Scientist: The target is the FAD assembly factor SdhE, from Alphaproteobacteria, and the binder is a 93-residue minibinder.

Target sequence: MNDEITNLKKIIRYRSLYSGTKETDIIYKRIIIDKLDNLNKEELLLLSSLFNEISDNVIFNFLTKKSKPSIKYQDLINKLINET

Starting binder: QLLSLKDLGPVKDTPEGMFNFIAKLLKSKYSNAIYAAVVELEKEDPSVPDKAKDIIKSIGQGKKKFSEFSKEHKKVIKKIGRKAAKDLGLKVN

Here is the predicted structure of the unmutated complex.
């Protein structure tokens, strides 16, 4: 059980660290990597789906509020941005 | 960017074939298979993540040819590519 969540966090961390462009590296660290421990299993699975379905350019636009994510991802993206 | 799963295979079962496969995979929506492979290989060899970081960034940024990787990095390239290909159900060789 702990191993499954740990593996999900590692996959997301490696995806965020290894695949970024110069523009996404800072955003991915601050918005995604630093907040992984605040996400439950369902949120981690949804984040993994985001990385699978959506390109880095589009994700960057969601995280910088240049475009609105679909309903599926809105709550997750809002939590990651952490405006409160 | 819009590479289908079909466009990714078949994959040659050589270190260079796996290098080419990883490069394609990084440009597709299936790239999480690479990172999942790193997580699984780390269980057997804790040195894999550090080597994989150098490999994946170098390939993704186009900074190294296959011939410029060390013998040890070429072994890791093959392991990552092979694991990712199998997990995606792609034919190897």
């Amino acid at each position: 059980m702990n191993d499954e969540i740990t593996n999900l966090k590692k996959i997301i961390r490696y995806r965020s660290l290894y695949s970024g462009t110069k523009e996404t590296d800072i955003i991915y660290k601050r918005i995604i990597i630093d907040k992984l421990d605040n996400l439950n299993k369902e949120e981690l699975l949804l984040l993994s789906s985001l990385f699978n379905e959506i390109s880095d350019n589009v994700i960057f636009n969601f995280l910088t509020k240049k475009s609105k994510p679909s309903i599926k991802y809105q709550d997750l993206i809002n939590k990651l941005i952490n405006e409160t | 960017q819009l590479l289908s799963l079909k466009d990714l295979g078949p994959v040659k079962d050589t270190p260079e074939g796996m290098f080419n496969f990883i490069a394609k995979l990084l440009k597709s929506k299936y790239s999480n298979a690479i990172y999942a492979a790193v997580v699984e290989l780390e269980k057997e060899d804790p040195s894999v993540p550090d080597k994989a970081k150098d490999i994946i960034k170098s390939i993704g940024q186009g900074k190294k040819k296959f011939s410029e990787f060390s013998k040890e990095h070429k072994k890791v390239i093959k392991k990552i590519g092979r694991k990712a290909a199998k997990d995606l159900g792609l034919k190897v060789n």

Where do they meet?

Colleague: Mainly along the target helix bearing K10, I11, Y14 and R15, and at Y18 in the following loop. Binder helices 2 and 3 cover this patch. Every structure and every gain or loss here is computed, not measured.

Scientist: What happens with Y to N at position 35 and P to K at 49?

Colleague: Predicted binding is sharply reduced. Binder Y35, in helix 2, lies against target I11, Y14, R15 and Y18, while P49, in helix 3, rests on Y14. Polar replacements probably cover these largely nonpolar surfaces poorly, though no reliable complex emerges to show it.

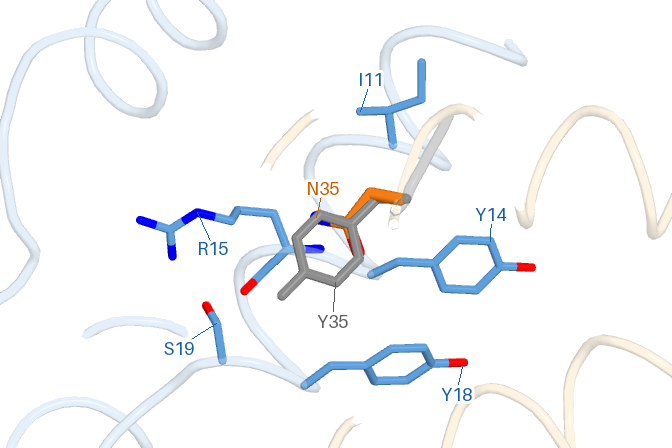
Y to N at 35, overlaid on the earlier pose near target I11, Y14, R15 and Y18, with the old side chain gray, the new orange and the target blue. Only one of the repeated predictions is pictured each time, with dashes for its possible hydrogen bonds; the text follows the consensus of the predictions, so the two can differ.

Scientist: And Y to L at 35 with K to W at 53?

Colleague: Predicted affinity falls steeply, with no dependable placement. Leucine lacks tyrosine's broad ring, and tryptophan may be too bulky where binder K53, in helix 3, meets target Y18. Either could be responsible.

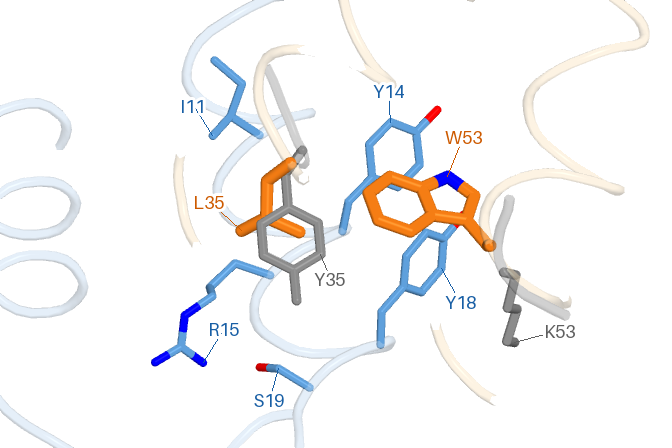
Y to L at 35 and K to W at 53, overlaid on the earlier pose near target Y14 and Y18.

Scientist: How about E to D at 42 and K to R at 43?

Colleague: This helix 2 pair is predicted to impair binding. The shorter aspartate keeps the hydrogen bond to target Y14 but loses the salt bridge to K10. Arginine turns a glancing contact with target N7 into a hydrogen bond, apparently without compensating.

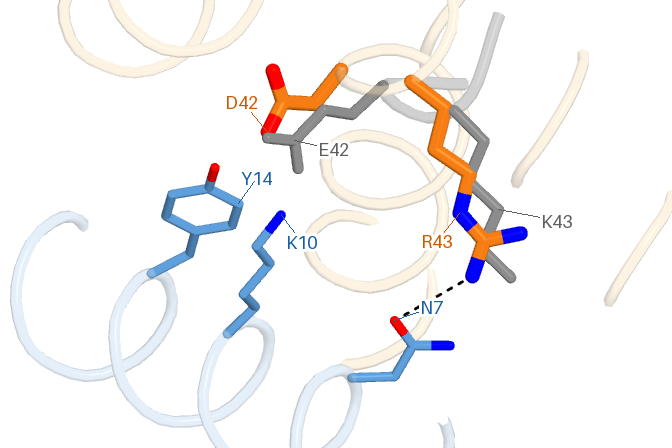
E to D at 42 and K to R at 43, with target N7, K10 and Y14.

Scientist: Take K to Y at 29, N to L at 32 and Y to R at 35.

Colleague: Predicted binding is greatly reduced, and the pose is uncertain. Binder K29, in a loop, only grazes target N52, but N32 in helix 2 hydrogen-bonds to it, which leucine's side chain cannot do. Arginine at 35 may also repel target R15.

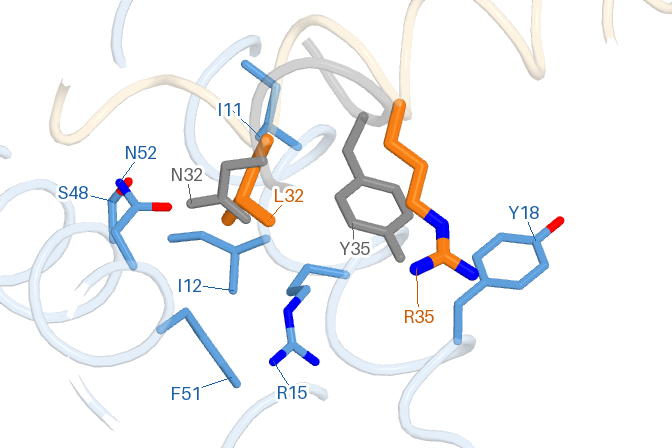
N to L at 32 and Y to R at 35, with target I11, R15, Y18 and N52.

Scientist: What about Y to M at 35, A to P at 52 and K to E at 53?

Colleague: Predicted affinity falls heavily, leaving no trustworthy complex. All three binder positions border target Y18. Methionine removes the ring, proline may distort helix 3, and glutamate reverses a charge, so the causes are entangled.

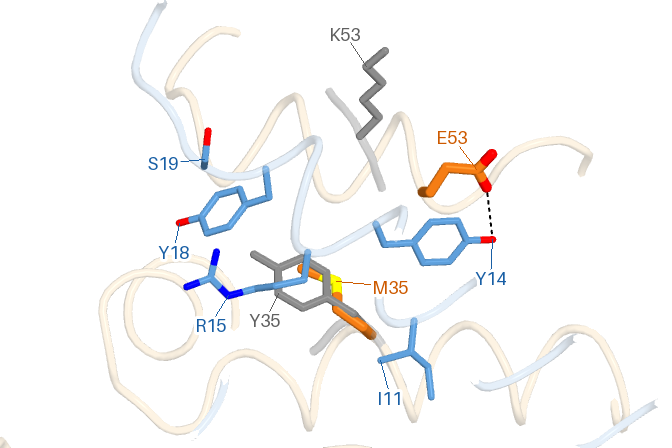
Y to M at 35 and K to E at 53, with target I11, Y14, R15 and Y18.

Scientist: Suppose we have A to E at 36, K to L at 43 and K to R at 53.

Colleague: That candidate is predicted to impair binding severely. Binder A36, in helix 2, sits against target I11, an unfavorable neighbor for a charge. Without a credible pose, though, the changes beside target N7 and Y18 remain suspects too.

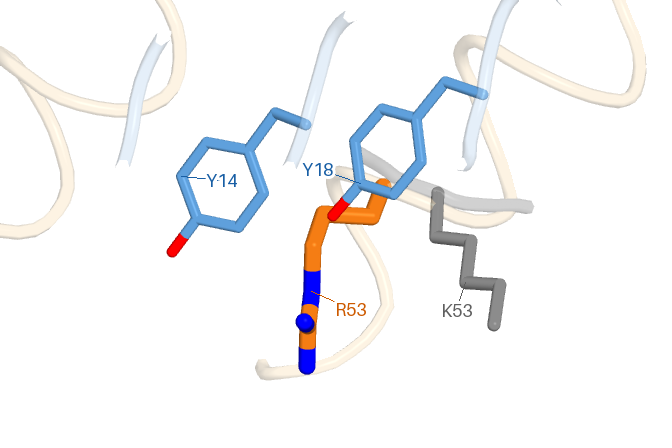
K to R at 53, overlaid on the earlier pose near target Y14 and Y18.

Scientist: And K to M at 29, Y to R at 35 and E to V at 40?

Colleague: Predicted binding is much reduced, with no settled pose. Binder K29 and helix 2's E40 merely brush target N52 and N7, so exchanging the central tyrosine for a positive charge near target R15 seems the likeliest cause.

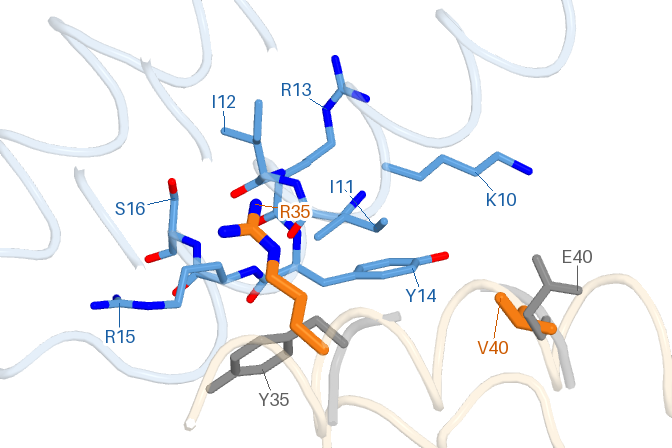
Y to R at 35 and E to V at 40, overlaid on the earlier pose near target K10, I11, Y14 and R15.

Scientist: What of A to V at 36, E to W at 42 and K to L at 43?

Colleague: Predicted affinity falls a long way, and the binder's placement is unclear. Tryptophan gives up the carboxylate that engages target K10 and Y14. Valine, beside target I11, is also a poorer helix former than alanine.

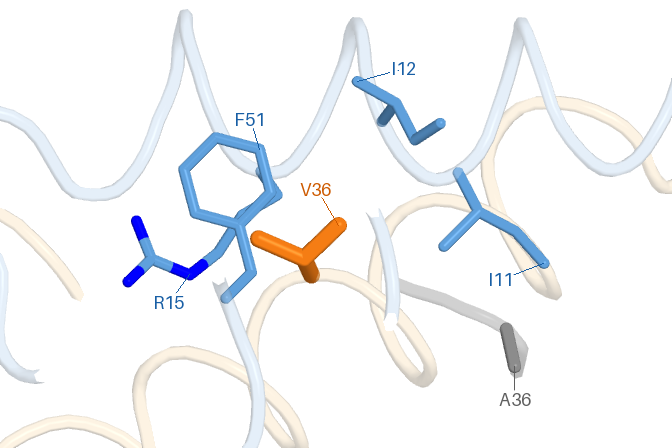
A to V at 36, overlaid on the earlier pose near target I11 and R15.

Scientist: Consider A to M at 36 with V to E at 38.

Colleague: They are predicted to impair binding badly, yielding no reliable arrangement. Binder V38, in helix 2, touches the ring of target Y14, where glutamate might bury an unpaired charge. Methionine's fit against target I11 is unknown.

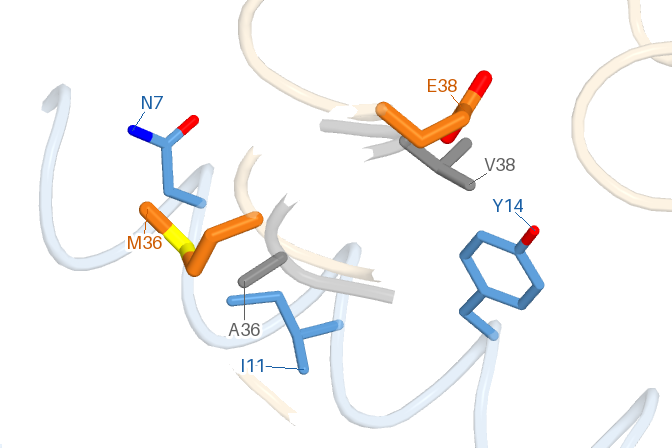
A to M at 36 and V to E at 38, with target N7, I11 and Y14.

Scientist: How do Y to A at 35, K to G at 57 and G to R at 60 fare?

Colleague: Predicted binding is improved, and this becomes the working design. Alanine still touches target I11, Y14 and R15, although positions 35 and 57 both lose Y18, which binder V38 now reaches. In helix 3, position 60 goes from no lasting contact to a salt bridge with target D56, hydrogen bonds to the Y18 and S19 backbone, and contact with G20. That plausibly outweighs the lost ring and the like charge of nearby target R15.

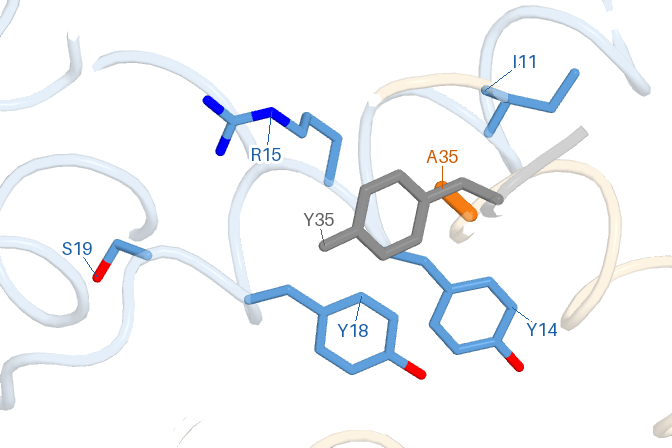
Y to A at 35, with target I11, Y14, R15 and Y18.

Scientist: From there, what about E to D at 42 and R to E at 60?

Colleague: Predicted affinity falls sharply, with no convincing pose. Glutamate at 60 would repel target D56, and its side chain cannot donate arginine's hydrogen bonds to the loop. Shortening binder E42 beside target Y14 may contribute.

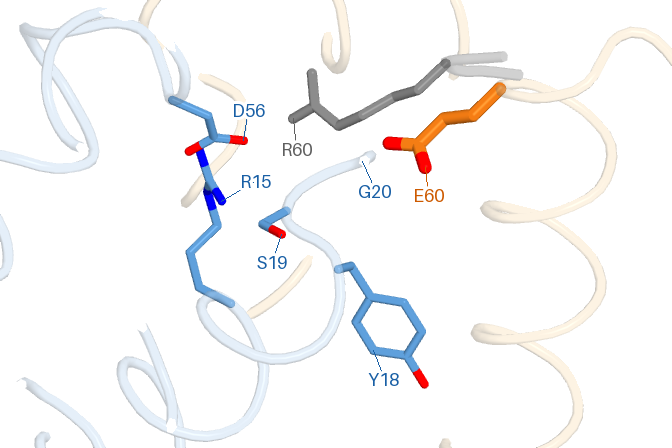
R to E at 60, with target R15, Y18, S19, G20 and D56.

Scientist: And E to K at 16 with A to Y at 35?

Colleague: Predicted affinity rises, and both carry forward. The restored tyrosine regains target Y18. Binder Q61, in helix 3, now engages target S19 and G20, while binder N32 trades target S48 and N52 for I11. Position 16, in helix 1, has no persistent contact either way, so the ring is the likelier explanation, though it is not isolated.

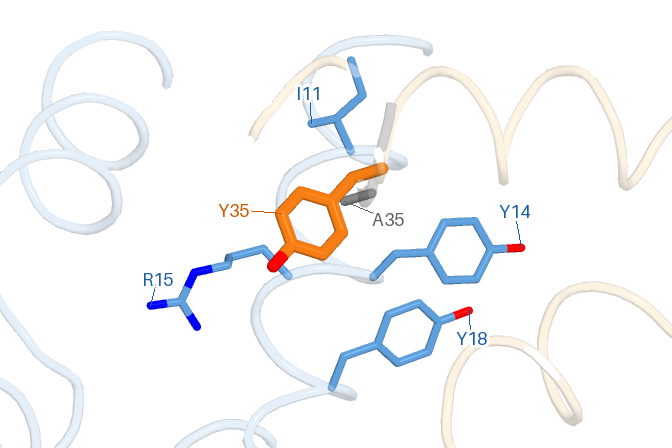
A to Y at 35, with target I11, Y14, R15 and Y18.

Scientist: What comes of Y to E at 35, V to L at 38 and Q to F at 61?

Colleague: Predicted binding is strongly reduced, and no firm pose results. Glutamate replaces the central ring with a charge, leucine may crowd target Y14, and phenylalanine cannot make glutamine's hydrogen bond to the target S19 backbone.

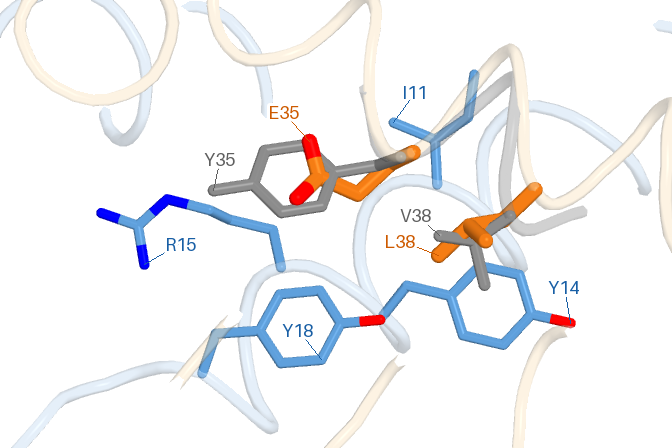
Y to E at 35 and V to L at 38, with target I11, Y14, R15 and Y18.

Scientist: What about K to Q at 83 and D to I at 87?

Colleague: These are predicted to improve binding and join the working design. Both sit in helix 4, without consistent target contact before or after, so the contacts do not explain the gain.

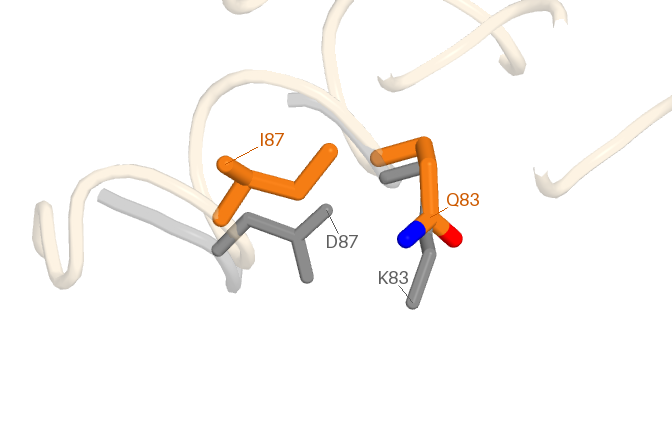
K to Q at 83 and D to I at 87, with no target residue near enough to draw.

Scientist: And E to A at 42 with R to H at 60?

Colleague: Predicted affinity falls. Alanine loses the hydrogen bond to target Y14. Histidine, shorter and mostly uncharged, only skims target D56, losing the salt bridge. Binder V39 also slips off target I11.

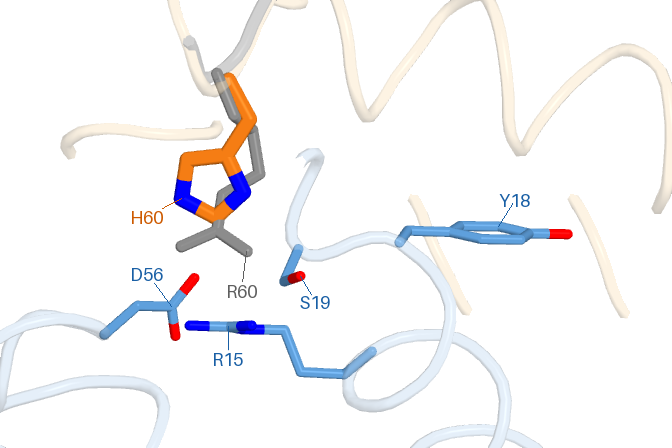
R to H at 60, with target R15, Y18, S19 and D56.

Scientist: How about V to Y at 38, V to S at 39 and K to Q at 53?

Colleague: Predicted binding is drastically reduced, with the pose unresolved. Tyrosine may not fit against target Y14 and Y18. Serine shrinks helix 2's nonpolar cover over target K10, I11 and Y14, and glutamine forfeits the salt bridge K53 now makes with target D25.

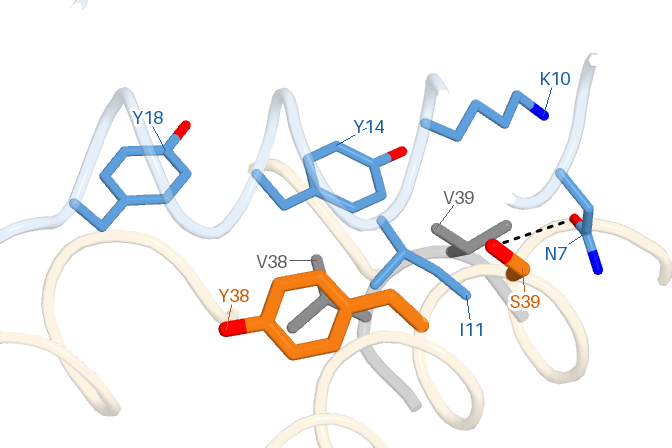
V to Y at 38 and V to S at 39, with target K10, I11, Y14 and Y18.

Scientist: And F to L at 21, S to A at 31 and A to Q at 36?

Colleague: Predicted binding is improved, so all three are kept. Glutamine stays against target I11 and adds a hydrogen bond to N7, a plausible source of the gain, although binder V39 loses I11. Binder position 21, in helix 1, has no regular target contact, and 31, in helix 2, sheds only a faint one with target N52.

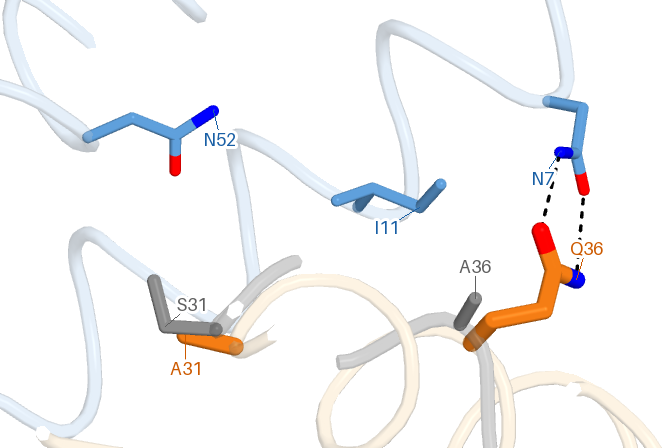
A to Q at 36 and S to A at 31, with target N7, I11 and N52.

Scientist: Which design is best overall?

Colleague: That one. Its predicted binding is greatly improved over the start, with a confidently modelled interface.

Final binder: QLLSLKDLGPVKDTPKGMFNLIAKLLKSKYANAIYQAVVELEKEDPSVPDKAKDIIGSIRQGKKKFSEFSKEHKKVIKKIGRQAAKILGLKVN

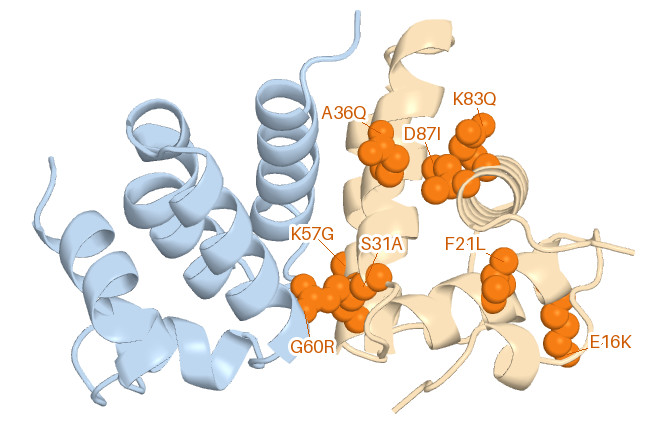
The final complex, with the target pale blue, the binder pale orange and side chains that differ from the start as orange spheres.

Scientist: So what does this target want from a binder?

Colleague: The predictions favor nonpolar cover over target I11, Y14 and Y18. On the binder, that means tyrosine at 35, though alanine is tolerated alongside R60, compact valines at 38 and 39, and P49, A52 and I56 around the target's rings.

Around that core, they favor polar side chains with reach: binder R60 and K53 for target D56 and D25, E42 for Y14, Q36 for N7, and Q61 for the S19 backbone.

They argue against charges at 35, 36 or 38, extra bulk at 38, shortening 42, and replacing R60 with an acidic or shorter residue. Since the mutations come in groups, these preferences are inferences from combinations.